Mutating a nanobody against a death-on-curing family toxin

The surface this nanobody covers is mostly helical, with exposed leucines lying among acidic and polar side chains. It belongs to the death-on-curing family toxin of a type II toxin-antitoxin system from an uncultured Fretibacterium species. All structures and binding outcomes here are computed predictions, and none comes from an assay.

Target sequence: MSSQGIEWLDEEAILDAVLLLQEQYAGDPIGIINLNPIGYVANLAAVSHYYGSDILALAAVIGRSIIQGHPLQDGNKRLGILLMTLFLSENGLRLQASEKEIAETALSLARGTLDFNGLRSWLEAHTCREKIFSEEEG

Starting nanobody: EVQLQASGGGLVQPGGSLRLSCAASGITFSPYLMSWYRQAPGKQREVVATINTFGDTNYQDSVEGRFTISRDMAKNTVYLQMNSLKPEDTAVYFCNAKVLSKRLYEYWGQGTQVTVSS

The predicted pose of the binder on its target:
């Protein structure tokens, strides 16, 4: 945990997100087929120095790790967006984009036409700070 | 504190329509999943329709094609448009919101009575 008190996603939060997605699927069940991307995101704090306290970069790492790492049989785009949004929200930021814009961005990331830097830039353009009294003011 | 205020119920003839609404207040984050459940006398509460932040919807088979769930993201409000109502739709309808924060939190509204009477 950084000195700024970054709110990290733990494995339980990630698995809760998977359960929520399963409730939405009327058809085929969502199955975890690879735990490695989930474990990586759950332990992101251990490598966070690589990104400093850049919340947008960390969110981009989370989204990309899930969408491209394919931990689920189906629903990886939705899981990645959900976890990225959750991480931003827990850290005082809010994603401001239409459902269409979010879906298009997730698809581009999954297809490899949007890279990490592109995702971070997209997040910067579509994220606002939600705080009246920011803890970052020093 | 979080509150879900469901409204729009009432008495309606078979074949009629009602529109339910449920506004969530006291929530800083938009709920990931908002749902309508119903409970008829002597029966277990059952999910009727769900909608998530991606716009994906799911419907119970008995209501698909007759009911439409939708939401207003800015107002944190979910709607259920109920058309072609049947006596078997008679129940108390509850809205439900699932908010994913540090943990998953679930909130229930008080319910609104829908009565379809011949």
């Amino acid at each position: 945990m950084s000195s700024q008190g970054i709110e990290w996603l733990d494995e339980e939060a990630i698995l809760d997100a998977v359960l929520l997605l399963q409730e939405q699927y009327a058809g085929d069940p969502i199955g975890i087929i690879n735990l490695n991307p989930i474990g990586y995101v759950a332990n992101l704090a251990a490598v966070s120095h690589y990104y400093g306290s850049d919340i947008l970069a960390l969110a981009a790492v989370i989204g990309r790790s899930i969408i491209q790492g394919h931990p689920l049989q189906d629903g990886n785009k939705r899981l990645g967006i959900l976890l990225m949004t959750l991480f931003l929200s827990e850290n005082g930021l809010r994603l401001q984009a239409s459902e269409k814009e979010i879906a298009e961005t997730a698809l581009s990331l999954a297809r490899g036409t949007l890279d990490f830097n592109g995702l971070r830039s997209w997040l910067e353009a579509h994220t606002c700070r939600e705080k009246i009294f920011s803890e970052e003011e020093g | 504190e979080v509150q879900l205020q469901a409204s729009g119920g009432g008495l309606v003839q078979p074949g009629g329509s009602l529109r339910l609404s449920c506004a969530a207040s006291g929530i800083t984050f938009s709920p990931y999943l908002m749902s309508w459940y119903r409970q008829a006398p002597g029966k277990q509460r059952e999910v009727v329709a769900t909608i998530n932040t991606f716009g994906d919807t799911n419907y119970q088979d008995s209501v698909e094609g007759r009911f439409t769930i939708s939401r207003d993201m800015a107002k944190n409000t979910v709607y259920l448009q109920m058309n072609s109502l049947k006596p078997e739709d008679t129940a108390v309808y509850f809205c439900n919101a699932k908010v994913l924060s540090k943990r998953l939190y679930e909130y229930w509204g008080q319910g609104t009575q829908v009565t379809v009477s011949s």

Residues are numbered sequentially along each chain, with no antibody numbering scheme. Each variant is built on and compared with the reference, the best design so far.

Variant 1. Phe54 to Arg and Asp56 to Arg, both in CDR2, lower predicted affinity, and the starting design remains the reference. Phe54 lies against the target's Arg78, Ile81 and Leu82, while Asp56 forms a salt bridge with Arg78. The variant has no reliable pose. Added positive charge beside a target arginine is a plausible cause, though the mutations cannot be judged separately.

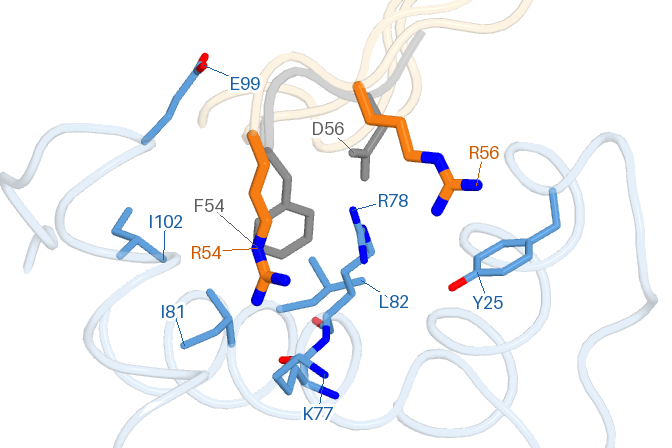
Phe54 to Arg and Asp56 to Arg, laid onto the earlier pose near target Arg78, Ile81 and Leu82, with old side chains gray, new ones orange and target residues blue. The close-ups each come from a single predicted structure, whose polar contacts are dashed; some don't hold up in repeat predictions, and the text doesn't count them.

Variant 2. With Asn58 to Thr in CDR2, predicted affinity rises sharply, and this becomes the reference. Asn58 hydrogen-bonds to the backbone of the target's Gln24, whereas Thr58 packs against that residue. The binder's Asp56 gains a backbone hydrogen bond to Gln24 and stops packing on the target's Arg78. The compact threonine may let the loop settle more closely around the glutamine.

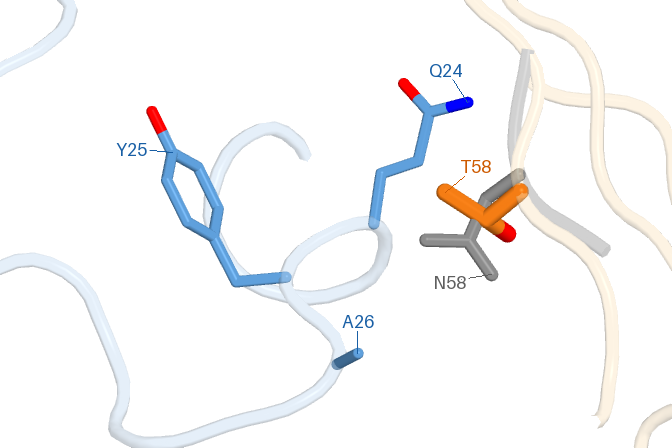
Asn58 to Thr, with target Gln24, Tyr25 and Ala26.

Variant 3. Asp56 to Gly in CDR2 raises predicted affinity and is carried forward with Thr58. The salt bridge to the target's Arg78 disappears, but the backbone hydrogen bond to Gln24 survives. The pose shifts: the binder's Phe54 leaves Arg78, reaches the target's Thr85 and Leu95, and makes a backbone-to-backbone hydrogen bond with Glu99. Glycine's flexibility may permit a fit worth more than the lost charge pair.

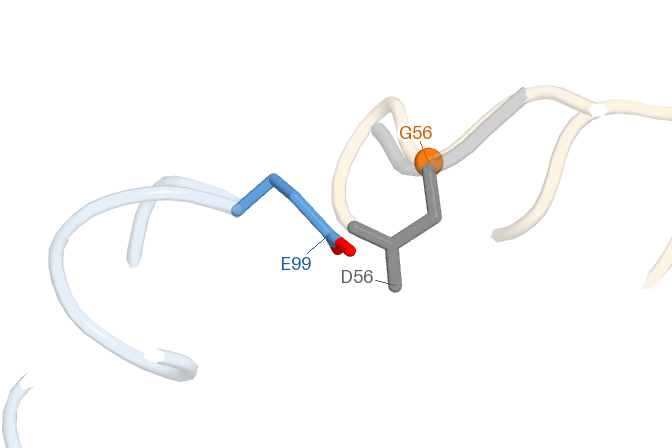
Asp56 to Gly, with the old binder laid onto the new pose beside target Glu99.

Variant 4. Tyr32 to Ile in CDR1 brings a large fall in predicted affinity and is discarded. The tyrosine ring spans the target's Leu20 and Leu82, while isoleucine reaches only Leu82. The binder's Leu33 also loses Leu20, and its Thr50 and Gly56 lose their hydrogen bonds to the target's Gln24. The shorter, branched side chain seems to unsettle neighbouring contacts.

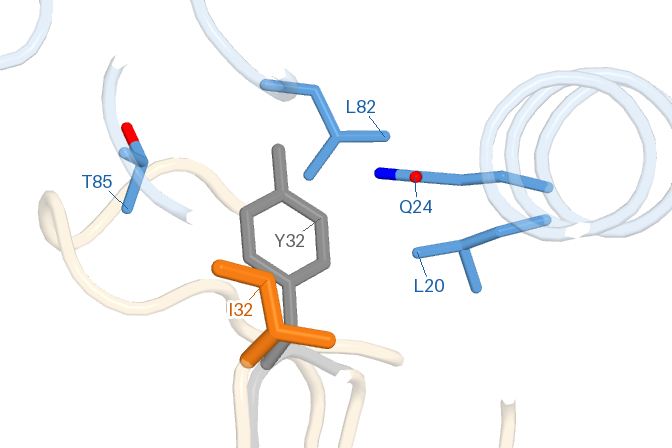
Tyr32 to Ile, with target Leu20, Gln24, Leu82 and Thr85.

Variant 5. Phe54 to Ala and Thr58 to Ile, both in CDR2, cut predicted affinity steeply, so neither is kept. In the reference, Phe54 covers the target's Ile81, Thr85, Leu95 and Ile102. Thr58 by now packs on the target's Gln24 and Tyr25 and hydrogen-bonds to the Gln24 backbone. No dependable pose emerges for the variant. Alanine gives up hydrophobic bulk and isoleucine lacks a hydroxyl, and either change could be responsible.

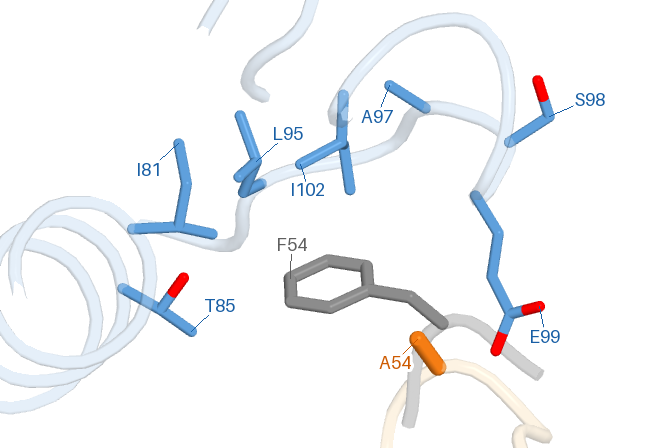
Phe54 to Ala, with target Ile81, Thr85, Leu95 and Ile102.

Variant 6. On mutating Leu104 to Gln in CDR3, predicted affinity falls a long way, and the reference stands. Leu104 rests against the target's Asp16 and hydrogen-bonds to it through its own backbone. Glutamine could in principle keep that bond, yet the complex cannot be modelled with confidence. Leucine's shape or nonpolar surface may be what holds the backbone in place.

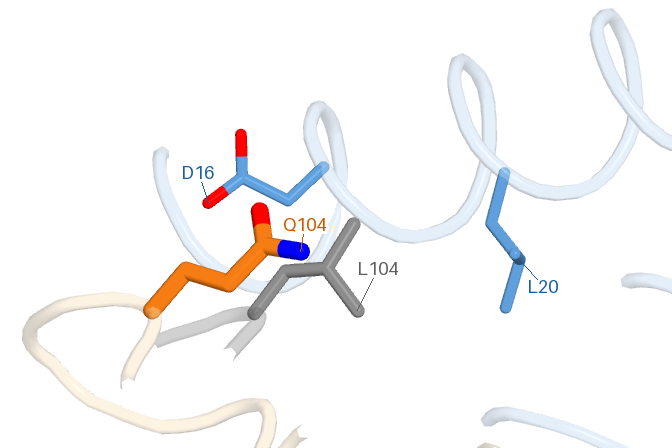
Leu104 to Gln, with target Asp16 and Leu20.

Variant 7. Lys98 to His and Lys102 to Arg, both in CDR3, give much lower predicted affinity and are dropped. Lys98 packs on the target's Leu20 and forms a salt bridge with Glu23, while the shorter, mostly neutral histidine keeps only Leu20. Lys102 pairs with the target's Glu7, but arginine merely grazes Glu90. The binder's Thr50 and Gly56 also lose their bonds to the target's Gln24. The broken charge pairs probably contribute, in unknown shares.

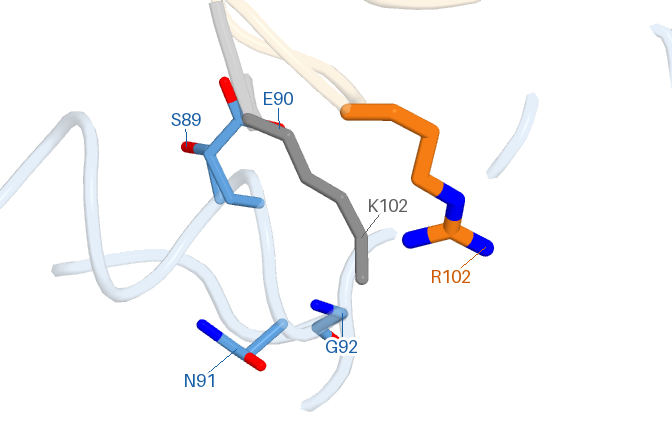
Lys102 to Arg, with the old binder laid onto the new pose near target Ser89 and Glu90.

Variant 8. Phe54 to Gly in CDR2 sends predicted affinity far down, leaving the reference unchanged. Packing on the target's Ile81, Thr85, Leu95 and Ile102 vanishes, as does the backbone bond with Glu99, which glycine only brushes. In CDR3, the binder's Arg103 loses its salt bridge to the target's Glu12. This single mutation suggests that the hydrophobic patch needs a side chain to cover it.

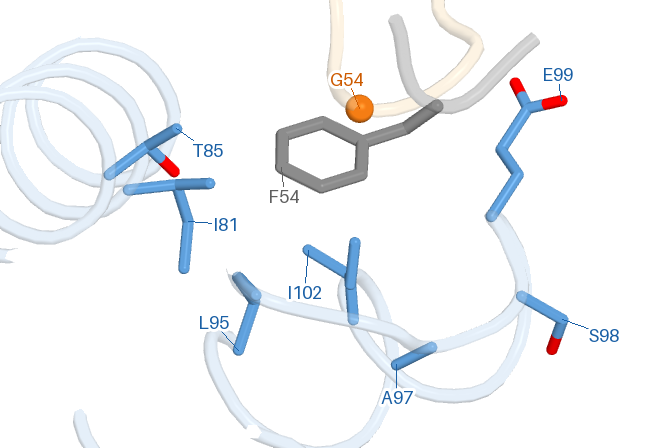
Phe54 to Gly, with target Ile81, Thr85, Leu95, Glu99 and Ile102.

Variant 9. For Leu104 to Arg in CDR3, the fall in predicted affinity is large, and leucine stays. Arginine might seem a natural partner for the target's Asp16, which Leu104 contacts, but the variant yields no trustworthy pose. As with glutamine, a longer polar side chain appears to be a poor substitute for leucine's packing.

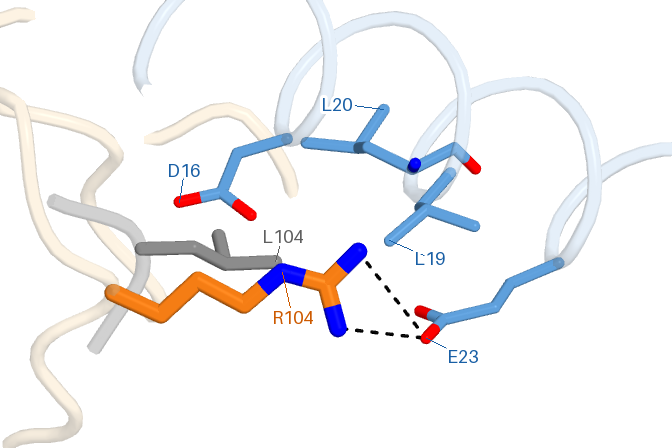
Leu104 to Arg, with target Asp16, Leu19, Leu20 and Glu23.

Variant 10. Ile27 to Val in CDR1 leaves predicted affinity about level and is not adopted. Both side chains only skim Phe133, near the target's C-terminus. Removing a carbon at the rim of the interface apparently matters little.

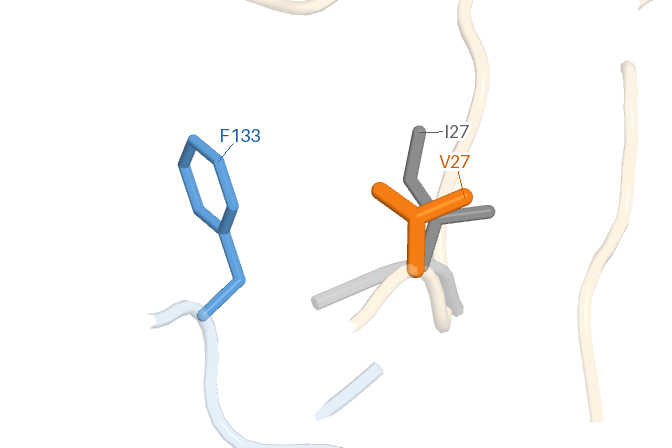
Ile27 to Val, with target Phe133.

Variant 11. Ile27 to Leu in CDR1 and Leu100 to Arg in CDR3 lower predicted affinity greatly, and both are set aside. Ile27 is peripheral, whereas Leu100 nestles among the target's Asp16, Ala17, Leu20, Leu82 and Leu86. The variant's pose is too uncertain to read. A charge in this mostly nonpolar pocket is the likelier problem, although the pairing does not isolate it.

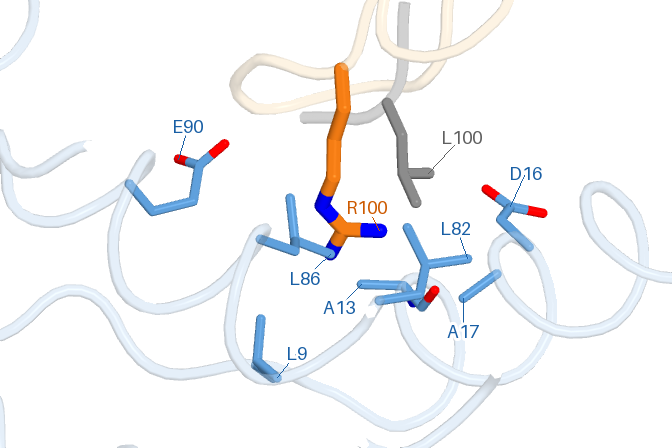
Leu100 to Arg, laid onto the earlier pose among target Asp16, Ala17, Leu82 and Leu86.

Variant 12. With Leu104 to His in CDR3, predicted affinity drops heavily, and the reference holds. No credible pose remains to compare with leucine's packing and backbone bond at the target's Asp16. A flat, polar ring does no better than glutamine or arginine, consistent with a preference for an aliphatic side chain.

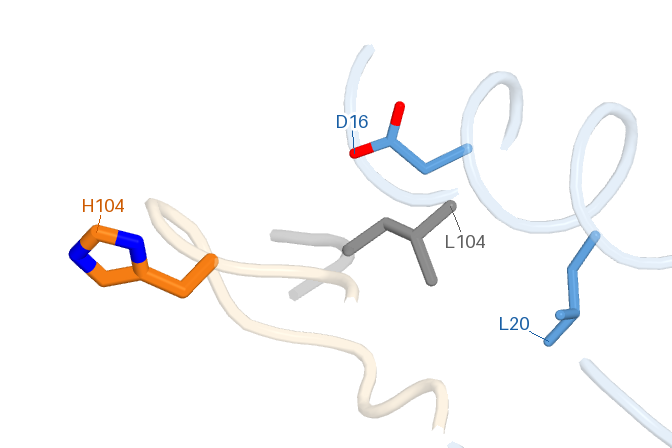
Leu104 to His, laid onto the earlier pose beside target Asp16 and Leu20.

Variant 13. Gly55 to Lys in CDR2 and Leu104 to Val in CDR3 produce a steep fall in predicted affinity and are not retained. Lys55, like glycine, hardly meets the target's Glu99. Val104 packs on the target's Asp16 and Leu20 but lacks the backbone bond to Asp16. The binder's Thr50 and Gly56 lose their bonds to the target's Gln24, and new contacts with Thr85 and Phe133 do not appear to compensate. Either lost flexibility at 55 or altered shape at 104 could explain the result.

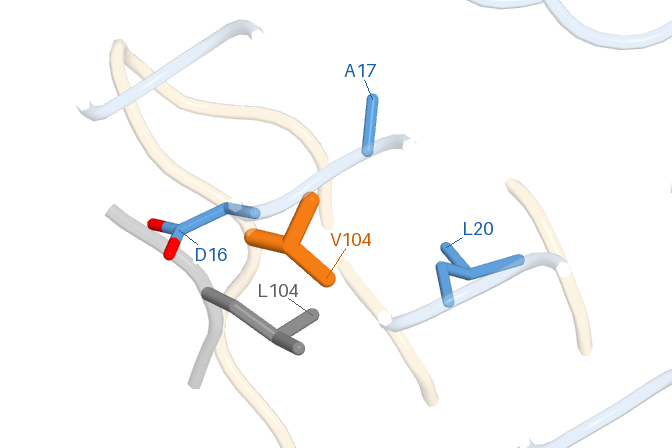
Leu104 to Val, with target Asp16, Ala17 and Leu20.

Variant 14. Leu100 to Ile in CDR3 lowers predicted affinity, so leucine is kept. Isoleucine holds on to the target's Ala17, Leu20 and Leu86 but misses Asp16 and Leu82. The binder's Phe29 and Asn76 also leave the target's Glu130 and Phe133, respectively. Since these side chains are isomers, the pocket seems sensitive to where the branch lies.

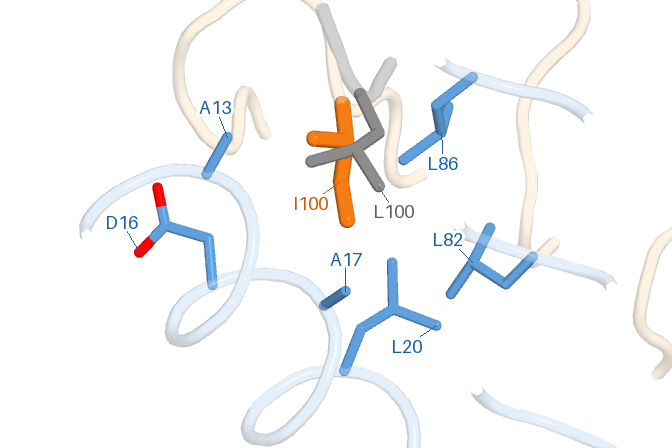
Leu100 to Ile, with target Asp16, Ala17, Leu20, Leu82 and Leu86.

Variant 15. Ser30 to Gly in CDR1 and Phe54 to Leu in CDR2 raise predicted affinity, making a new reference. Position 30 trades a glancing contact with the target's Phe133 for one with Ser89. Leu54 keeps only Ile102 of phenylalanine's partners. The binder's Pro31 now packs on the target's Leu82, Thr85 and Leu86, while its Tyr32 withdraws from Leu20 and Leu82. Glycine may let CDR1 reseat itself, but neither mutation can be credited alone.

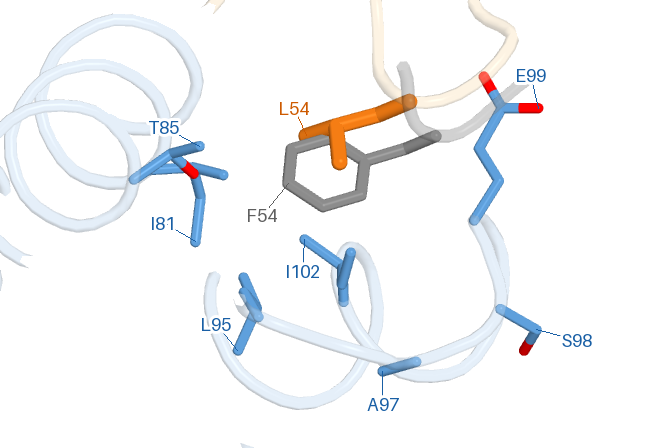
Phe54 to Leu, with target Ile81, Thr85, Leu95, Glu99 and Ile102.

The best design overall is variant 15, which carries Ser30 to Gly, Phe54 to Leu, Asp56 to Gly and Asn58 to Thr. Its interface is modelled with confidence, and its predicted affinity is far above that of the starting nanobody.

Final nanobody: EVQLQASGGGLVQPGGSLRLSCAASGITFGPYLMSWYRQAPGKQREVVATINTLGGTTYQDSVEGRFTISRDMAKNTVYLQMNSLKPEDTAVYFCNAKVLSKRLYEYWGQGTQVTVSS

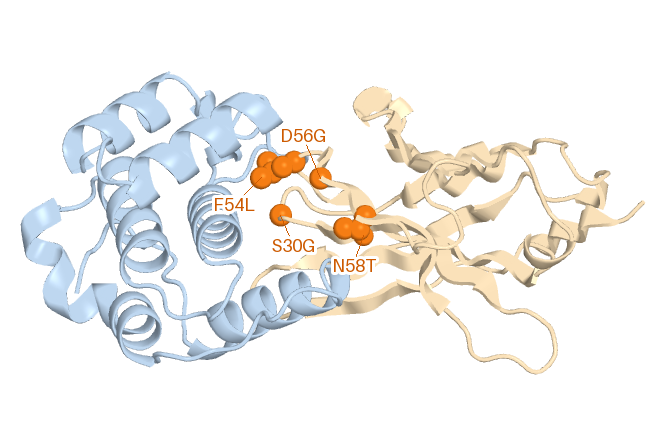
The whole final complex, with the target pale blue, the binder pale orange and side chains that differ from the start as orange spheres.

Against this target, the predictions favor a nonpolar centre with polar anchors around it. The pocket formed by the target's Ala17, Leu20, Leu82 and Leu86 prefers leucine at binder position 100, with Pro31 and Leu33 packing nearby. Position 54 needs a sizeable hydrophobic side chain facing the target's Ile102, and leucine serves when accompanied by Gly30. The target's Gln24 takes hydrogen bonds from the binder's Thr50, Asn52, Gly56 and Thr58, with glycine favored over aspartate at 56 and threonine over asparagine at 58. In CDR3, Leu104 sits against the target's Asp16, Lys98 lies along Leu20 and Glu23, Lys102 pairs with Glu7 and Glu90, and Arg103 pairs with Asp16.

The predictions argue against polar or charged side chains at 104, glycine at 54, and isoleucine at 32 or 100. With less certainty, because these came in paired mutations, they also discourage arginine at 54, 56 or 100 and replacing the CDR3 lysines.